The starting design is a 65-residue minibinder of three helices, set against a largely helical face of a TIGR02646 family protein from Bacillus.

Target sequence: MKHIHKKPSPSAFEHWKSSAGPQASYTTIPPSIKAIVRQSLLDEQFWLCCYCGLSLTRNNVHIEHFRPQSKFKSLQLDYQNLHASCMGKLIHHEAELSDFCGHSKKDWFDPVLMVSPLDPDCESYFEYGFDGTIRAANHHRGAEETIHRLGLNTYLPRKQREEAINAILDIIDLSDTDQIKLMIRFLETPDETNRLPSFSFVIARLLKSLLTVDSAALT

Starting binder: MDKEEMRKSARKMFRKLRRKARRRRYDRDDDDDDDDYHYRRAISEFLNPHKFASKLFKIVKKEKS

The two are predicted to dock like this:
């Protein structure tokens, strides 16, 4: 999970809410305003899904209510409650929806156990394996429940992470710490369009863990 | 890491990426399955040799030694 530094709500979104008054709801957002919100969420997340790390486009993004609309109607238009997540579906197989990230979460929310991407410490609660698995660091109970409820270790998201990890490993030498450090810098540097690579925070976290472990402990 | 060592590391990674990209051209399938192609390309859009080199060497150039 990548920490999100939330930007201020887009002024066009706030203006629309003020003009629409108490009748405003999530389903009544004009398409042009929703596109502005979507763009703002993508930009503050470097075009990554906040949960699984998949690189997003305008065509594969879901606007996620962290506190679900069904249980928190007063927050349905609160920008601080909105994130970008992946849709988890293939371009031409809409019926093959993934059961991970926002789709697996549905209306589930637990104020104690659900790890928030707005928590500045959220990245420290998770560990990653070379097989694309996500684990709770130090058996962190909230991270364990969040991984399960978001379906983060189901076949599709796990396999995507594994393939991305292998693609990066194919171009570096793990015995060369200078290459590892430079690759971490590459994975953490947004491009000219403000985008990070797919699963960049997963791969960077994994590579960093290799630098902080005593080499004798690895044997 | 000093700037010269970073440049050497960047060249090693770039040469390895170019070698991998050449081999993949024999296995590329342009119109088979867009869903599989889309997922397999999630990271590969950022590992295009030209984009990779451009970003990587900009990082090296801006590093303070």
């Amino acid at each position: 999970m990548k920490h999100i530094h939330k930007k201020p709500s887009p002024s066009a979104f706030e203006h629309w809410k003020s003009s629409a008054g108490p009748q405003a709801s999530y389903t009544t957002i004009p398409p042009s305003i929703k596109a502005i919100v979507r763009q703002s969420l993508l930009d503050e997340q470097f075009w990554l899904c906040c949960y699984c790390g998949l690189s997003l486009t305008r065509n594969n993004v879901h606007i996620e209510h962290f506190r679900p609309q069904s249980k928190f109607k007063s927050l349905q238009l609160d920008y601080q409650n909105l994130h970008a997540s992946c849709m988890g579906k293939l371009i031409h197989h809409e019926a093959e929806l993934s059961d991970f990230c926002g789709h697996s979460k549905k209306d589930w929310f637990d104020p104690v156990l659900m790890v928030s991407p707005l928590d500045p410490d959220c990245e420290s609660y998770f560990e990653y394996g070379f097989d694309g698995t996500i684990r709770a660091a130090n058996h962190h109970r909230g991270a364990e429940e969040t991984i399960h409820r978001l379906g983060l270790n189901t076949y599709l998201p796990r396999k995507q992470r594994e393939e991305a990890i292998n693609a990066i490993l194919d171009i570096i030498d793990l015995s060369d710490t200078d290459q590892i450090k430079l690759m971490i810098r590459f994975l953490e540097t947004p491009d000219e369009t403000n985008r990070l690579p797919s699963f960049s925070f997963v791969i960077a976290r994994l590579l960093k863990s290799l630098l902080t472990v005593d080499s004798a402990a690895l044997t | 890491m000093d700037k010269e060592e970073m440049r050497k590391s960047a060249r090693k990674m770039f040469r390895k990426l170019r070698r991998k990209a050449r081999r993949r051209r024999y296995d590329r399938d342009d119109d088979d399955d867009d869903d599989d192609y889309h997922y397999r390309r999630a990271i590969s859009e950022f590992l295009n040799p030209h984009k990779f080199a451009s970003k990587l060497f900009k990082i090296v150039k801006k590093e303070k030694s």

Binder helix 1 lies along the target stretch from D170 to M183, with M13 and L17 against I172 and I171 respectively. Helix 2 reaches target A164, I168 and the loop around P197. Helix 3 covers target L182 and F186, and just beyond it binder E63 forms a salt bridge with target R185. Structures and effects on binding all come from a model's predictions, and none is measured. Each candidate is built on, and compared with, the best design so far, called the reference.

## Candidate 1

The mutations are H to L at position 38, F to G at 46, L to M at 56 and E to Q at 63. H38 has no steady contact, F46 rests on target L196 and P197, L56 on L182 and F186, and E63 pairs with R185.

The candidate ranks far worse, and the model cannot place it reliably. Losing an aromatic ring and a charge pair could both contribute.

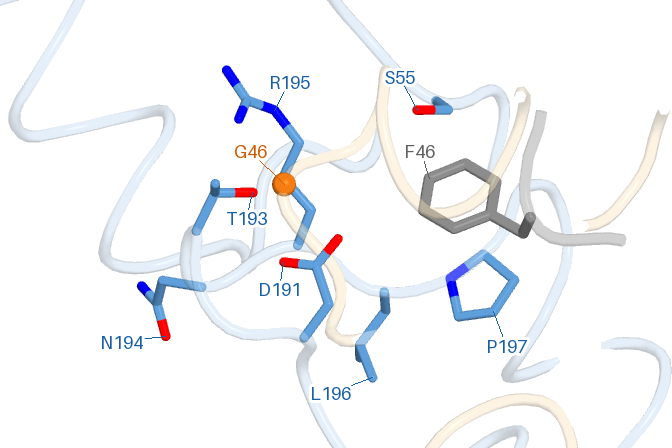
F to G at 46, overlaid on the reference pose near target L196 and P197, with the old side chain gray, the new orange and the target blue. Throughout, dashed lines are the polar contacts of just the one model drawn; the text goes by what most predictions agree on, which may be fewer bonds.

## Candidate 2

A becomes K at position 10, L becomes I at 17, A becomes P at 42 and I becomes L at 59. A10 grazes target L182, and A42 grazes target L54 and S198. L17 meets target I171, while I59 lies on R185, F186 and T189.

By the model, binding is much less likely, and no trustworthy pose emerges. Proline inside helix 2 is a plausible cause, since it disrupts helical hydrogen bonding.

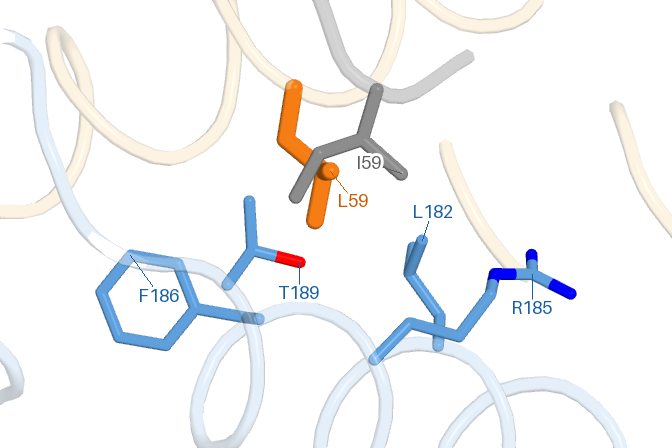
I to L at 59, beside target L182, R185, F186 and T189.

## Candidate 3

Helix 1 takes S to K at position 9 and K to Q at 12. S9 touches target Q179, and K12 forms a salt bridge with target D176.

The modelled interface improves, and this becomes the reference. K9 takes over the bridge to target D176 and also lies against D178 and Q179, while Q12 hydrogen-bonds to Q179. Binder K16 gains a hydrogen bond to the target's I172 backbone, though V60 leaves L182. Together, the mutations seem to serve this acidic, polar patch more fully.

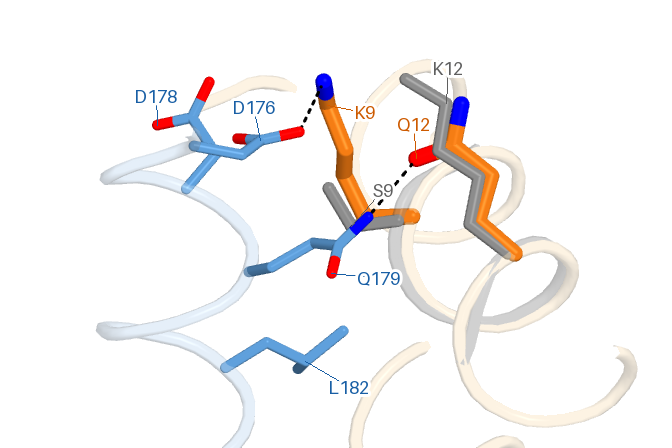
S to K at 9 and K to Q at 12, with target D176, D178 and Q179.

## Candidate 4

The changes are A to S at position 10, K to L at 20, F to T at 46 and K to A at 58. A10 brushes target L182, K20 lies against D170, and F46 covers target S55, L196 and P197. K58 has no steady partner.

This ranks better and is carried forward as the reference. The pose shifts: T46 sits on target I168 and hydrogen-bonds to the S198 backbone, while positions 10, 20 and 58 keep their roles. Binder D34 gains a hydrogen bond to target Y155, and D35 a salt bridge to K159, though it also nears the like-charged E163. Binder Y39 leaves target Q160, and K16 loses its backbone bond. A small, polar threonine may let helix 2 settle differently, but no mutation is isolated.

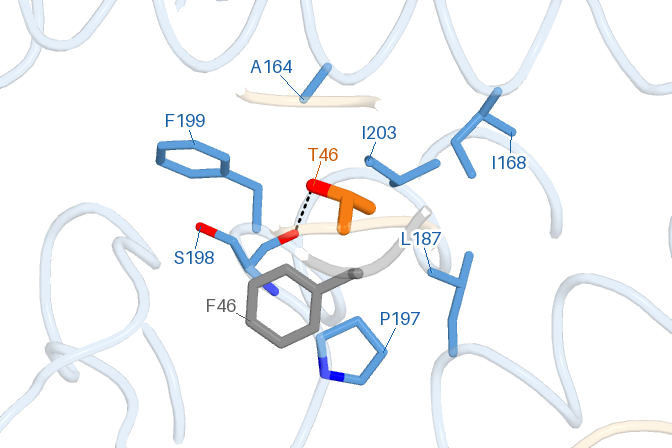
F to T at 46, with the old binder overlaid on the new pose near target I168, P197 and S198.

## Candidate 5

Y goes to R at position 39, and E to K at 45. Y39 lies along target N166, A167 and D170, hydrogen-bonding to D170. E45 bonds with target S198, backbone to backbone.

The modelled interface deteriorates sharply. R39 forms a salt bridge with target D170, but K45 has no steady contact, and binder T46 and D34 lose their bonds to S198 and Y155. The new charge pair apparently cannot offset a loosened helix 2.

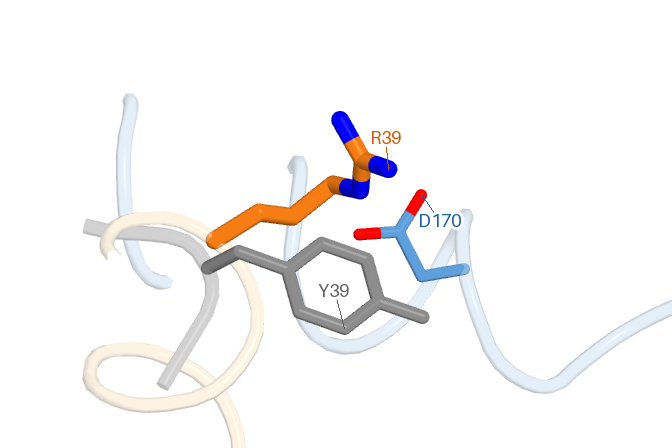
Y to R at 39, with the old binder overlaid on the new pose beside target D170.

## Candidate 6

Y to R at position 39 returns, now with K to E at 8. Y39 is the hydrogen-bond partner of target D170, and K8 has no regular contact.

The ranking is essentially unchanged, and the reference stays. E8 remains free, R39 only skims target E163, and binder A42 gains contact with E163. Tyrosine thus seems dispensable here, which points toward the lysine at 45 as the problem in candidate 5.

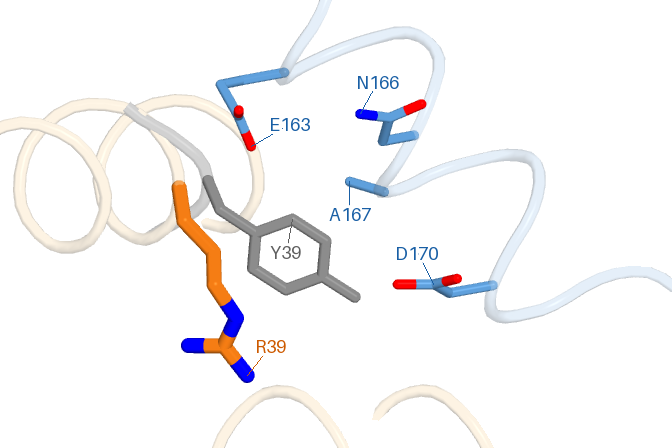
Y to R at 39, among target E163, N166, A167 and D170.

## Candidate 7

This one has L to K at position 20, D to L at 34, D to E at 35 and Y to Q at 37. L20 touches target D170, D34 hydrogen-bonds to H92 and Y155, D35 pairs with K159, and Y37 grazes H92 and H93.

It ranks worse. In a shifted pose, K20 still meets target D170, but L34 and Q37 lack steady partners, and E35 only brushes L90 and I91. Losing the polar anchors of helix 2 is a likely reason.

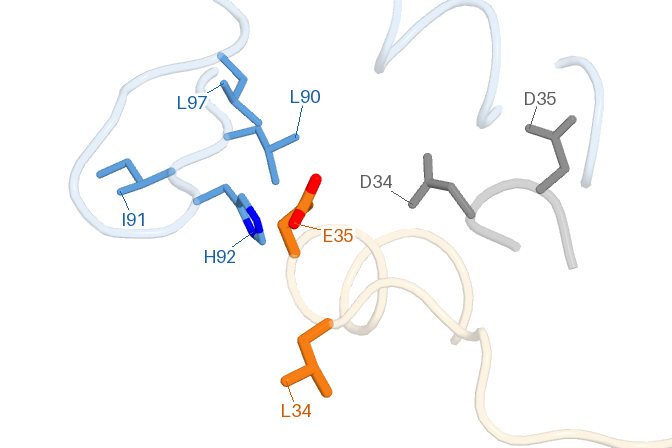
D to E at 35 and D to L at 34, with the old binder overlaid on the new pose near target L90, I91 and H92.

## Candidate 8

S changes to D at position 10, and L to N at 56. S10 is at the edge of target L182, and L56 rests on L182 and F186.

The candidate is far less likely to bind, by the model, and has no dependable pose. Both mutations bring strongly polar groups toward a hydrophobic patch, probably at a cost in desolvation.

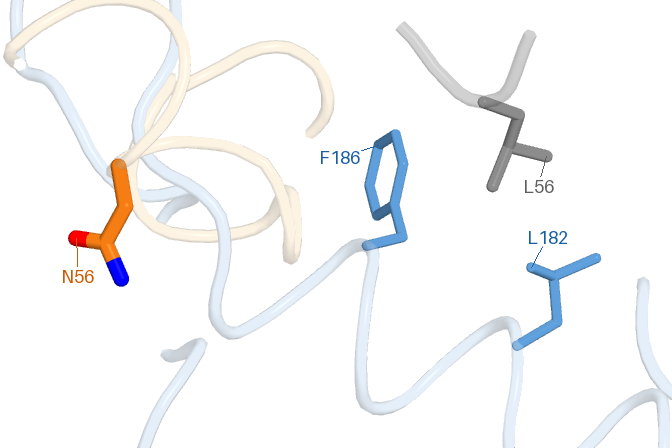
L to N at 56, overlaid on the reference pose with target L182 and F186.

## Candidate 9

The mutations are S to Q at position 10, E to L at 45, L to F at 56 and E to P at 63. S10 and L56 adjoin target L182, E45 bonds to the S198 backbone, and E63 pairs with R185.

The ranking falls steeply, and the placement is uncertain. Phenylalanine may crowd position 56, while proline cannot keep the salt bridge.

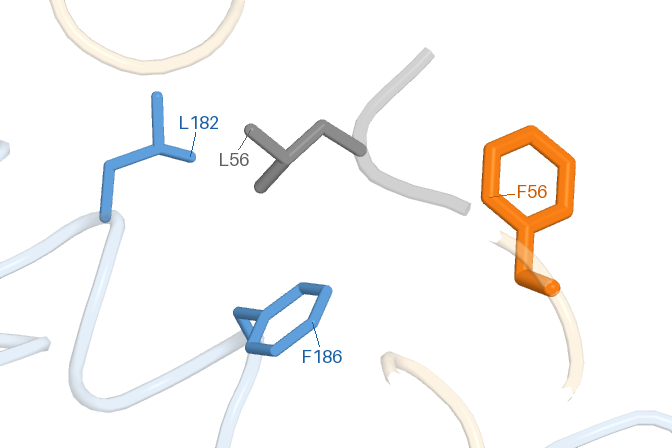
L to F at 56, overlaid on the reference pose with target L182 and F186.

## Candidate 10

Q reverts to K at position 12, and I becomes S at 59. Q12 hydrogen-bonds to target Q179, and I59 covers R185, F186 and T189.

The modelled interface deteriorates badly, leaving no reliable pose. Lysine at 12 was compatible with the starting pose, so suspicion falls more on serine, which is too small and polar to cover target F186.

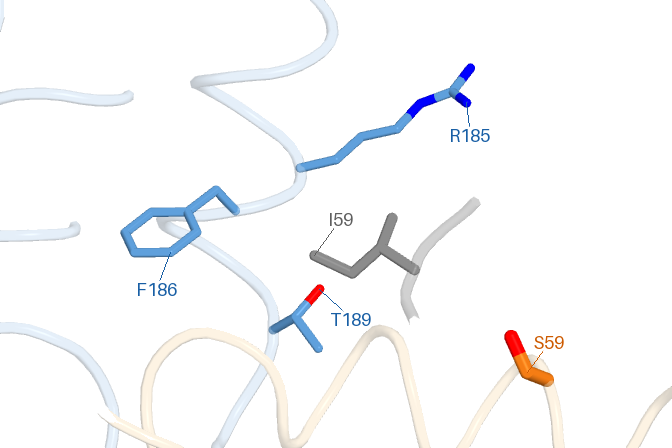
I to S at 59, overlaid on the reference pose with target R185, F186 and T189.

## Candidate 11

L goes to I at position 17, L to E at 47, K to D at 55 and E to K at 63. L17 meets target I171, and L47 nestles among A167, I168, I171 and M183. K55 hydrogen-bonds to the target backbone at F186 and T189, and E63 pairs with R185.

It ranks much worse, with no convincing placement. Burying glutamate among nonpolar residues is probably costly, as are the two charge reversals.

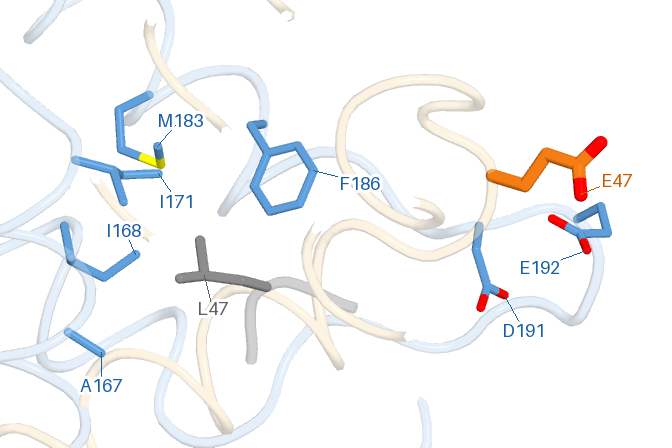
L to E at 47, overlaid on the reference pose near target A167, I168, I171 and M183.

## Candidate 12

The changes are L to Y at position 17, D to L at 32, D to A at 34 and L to F at 56. L17 touches target I171, D32 has no steady partner, D34 bonds to H92 and Y155, and L56 lies on L182 and F186.

The model finds binding far less likely and settles on no firm pose. Larger rings may overfill the nonpolar contact, and alanine cannot reproduce the aspartate's hydrogen bonds.

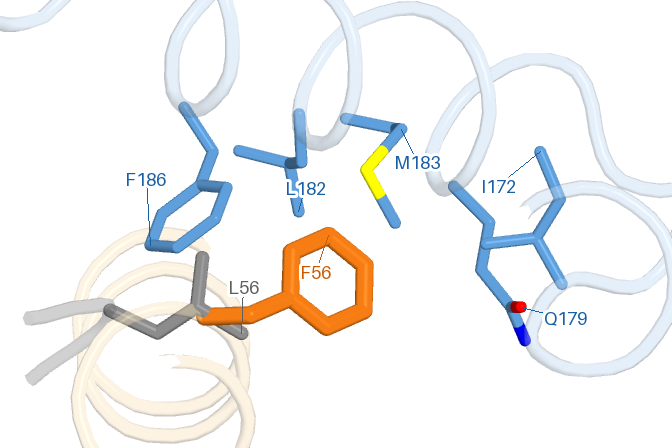
L to F at 56, near target I172, L182, M183 and F186.

## Candidate 13

Y becomes L at position 39, E becomes Y at 45, K becomes L at 51 and E becomes K at 63. Y39 hydrogen-bonds to target D170 and E45 to S198, while K51 and E63 form salt bridges with E192 and R185.

This ranks far worse, and its pose is unresolved. Giving up both charge pairs may matter, though their shares cannot be separated from the other changes.

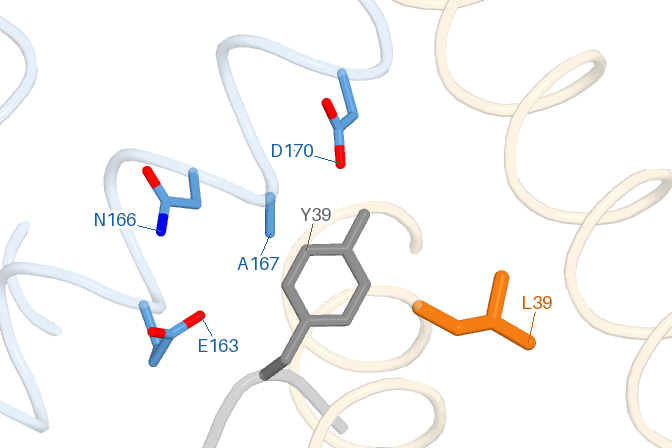
Y to L at 39, overlaid on the reference pose near target N166, A167 and D170.

## Candidate 14

Here the mutations are Q to L at position 12, D to N at 34, H to F at 38 and Y to F at 39. Q12 bonds to target Q179, D34 to H92 and Y155, and Y39 to D170. H38 rests against target K159 and E163.

The modelled interface deteriorates greatly. The pose shifts, L12, N34 and F38 find no steady partners, and F39 moves onto target F186, which binder L56 and I59 leave. The polar contacts may have helped hold the binder in register.

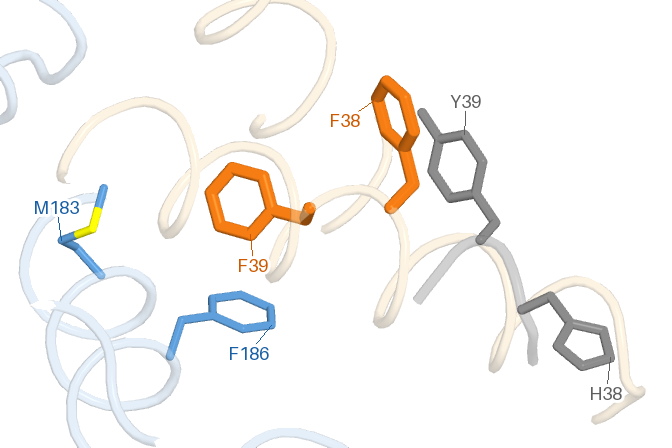
Y to F at 39 and H to F at 38, with the old binder overlaid on the new pose near target M183 and F186.

## Candidate 15

L changes to W at position 17, L to F at 56, I to W at 59 and E to L at 63. L17 sits on target I171, L56 and I59 share F186, and E63 pairs with R185.

The candidate ranks far worse and adopts a different pose. W17 reaches target F130, F56 spreads from I171 to F186, W59 covers L182, R185 and F186, and L63 only grazes L182 and R185. The extra bulk appears to displace the binder despite broad nonpolar contact.

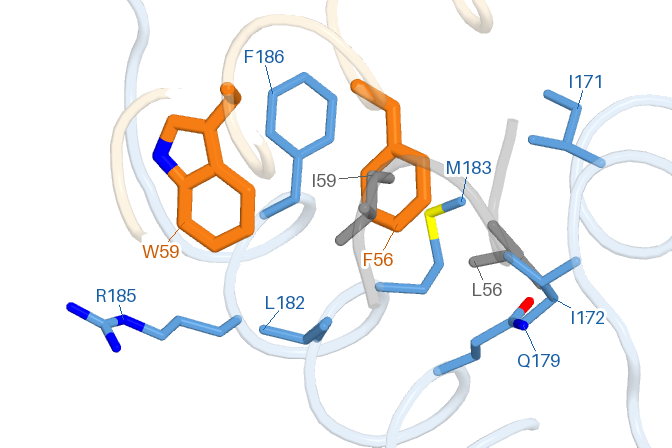
L to F at 56 and I to W at 59, with the old binder overlaid on the new pose near target L182, R185 and F186.

## Candidate 16

Y goes to K at position 39, and E to K at 63. Their original partners are target D170 and R185, respectively.

Binding is much less likely, by the model. K39 skims target E163, much as arginine does in candidate 6, while K63 sits near the positive R185. That comparison suggests the switch from attraction to repulsion at 63 is the main cost.

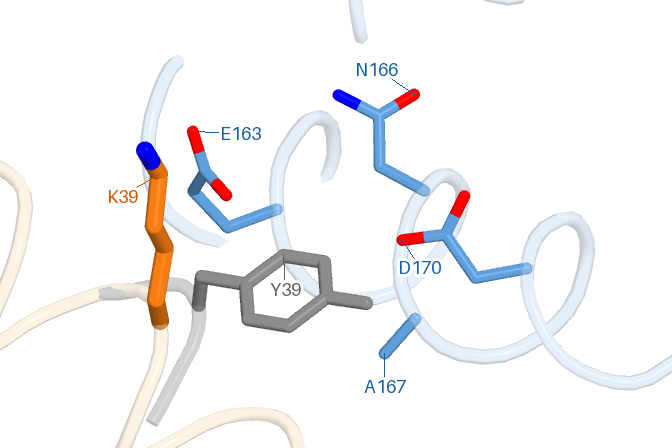
Y to K at 39, among target E163, N166, A167 and D170.

## Candidate 17

M becomes N at position 1, and L becomes F at 47. M1 touches target D178, and L47 fits among A167, I168, I171 and M183.

The ranking drops sharply, and no pose is well supported. Since M1 is peripheral, a ring that fits poorly at 47 seems the likelier cause.

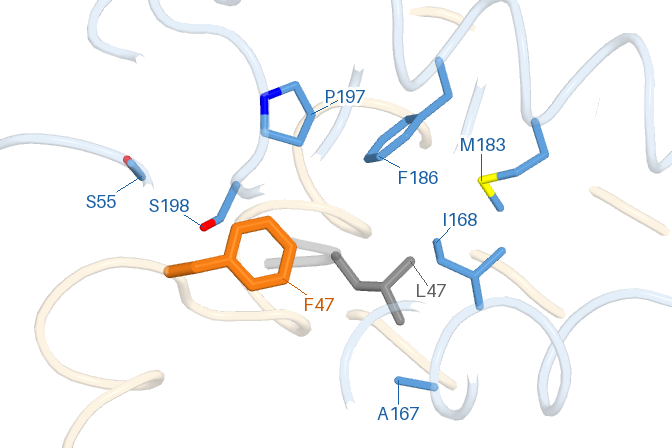
L to F at 47, overlaid on the reference pose near target A167, I168, M183 and F186.

## Candidate 18

The mutations are I to F at position 43 and E to D at 45. I43 brushes target A167, and E45 shares a backbone hydrogen bond with S198.

The modelled interface deteriorates. As the pose shifts, F43 settles on target A164 and S198, D45 has no steady contact, and binder D34 and D35 lose their links to Y155 and K159. The added packing seems to come at the expense of the helix 2 anchors.

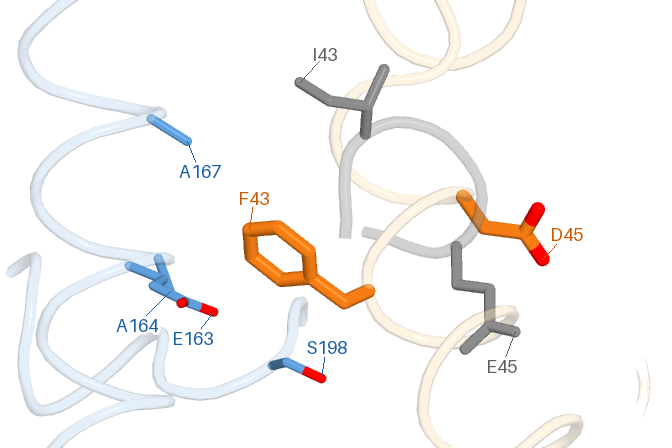
I to F at 43 and E to D at 45, with the old binder overlaid on the new pose near target A164, A167 and S198.

## The final design and what the target favors

Candidate 4 is the best overall, ranking better than the start with a confidently predicted interface. It carries K9 and Q12 from candidate 3, plus S10, L20, T46 and A58.

Final binder: MDKEEMRKKSRQMFRKLRRLARRRRYDRDDDDDDDDYHYRRAISETLNPHKFASKLFAIVKKEKS

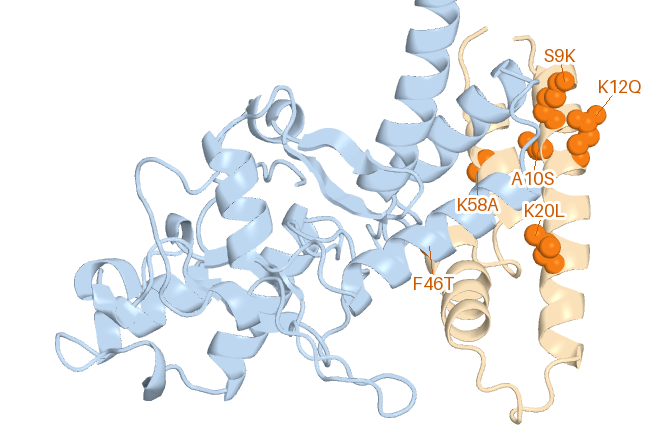
The final complex, with the target pale blue, the binder pale orange and side chains that differ from the start as orange spheres.

The predictions favor a closely fitted nonpolar core. Binder M13, L17, L47, F52, L56 and I59 cover the target patch formed by I168, I171, I172, L182, M183 and F186. Every candidate altering 17, 47, 56 or 59 ranks far worse, whether the replacement is polar, aromatic or similar in size, although other mutations always accompany it.

Around that core, the predictions favor matched polar partners: binder K9 and Q12 for target D176 and Q179, D34 for H92 and Y155, D35 for K159, K51 for E192, and E63 for R185. Binder E45 and the small T46 hold the target's S198 backbone, though backbone bonding alone does not explain a preference for glutamate at 45. Position 39 tolerates arginine in at least one setting. The changes to avoid, by the model, are extra bulk or charge in the core, a positive residue facing target R185, and removal of the polar anchors of helix 2.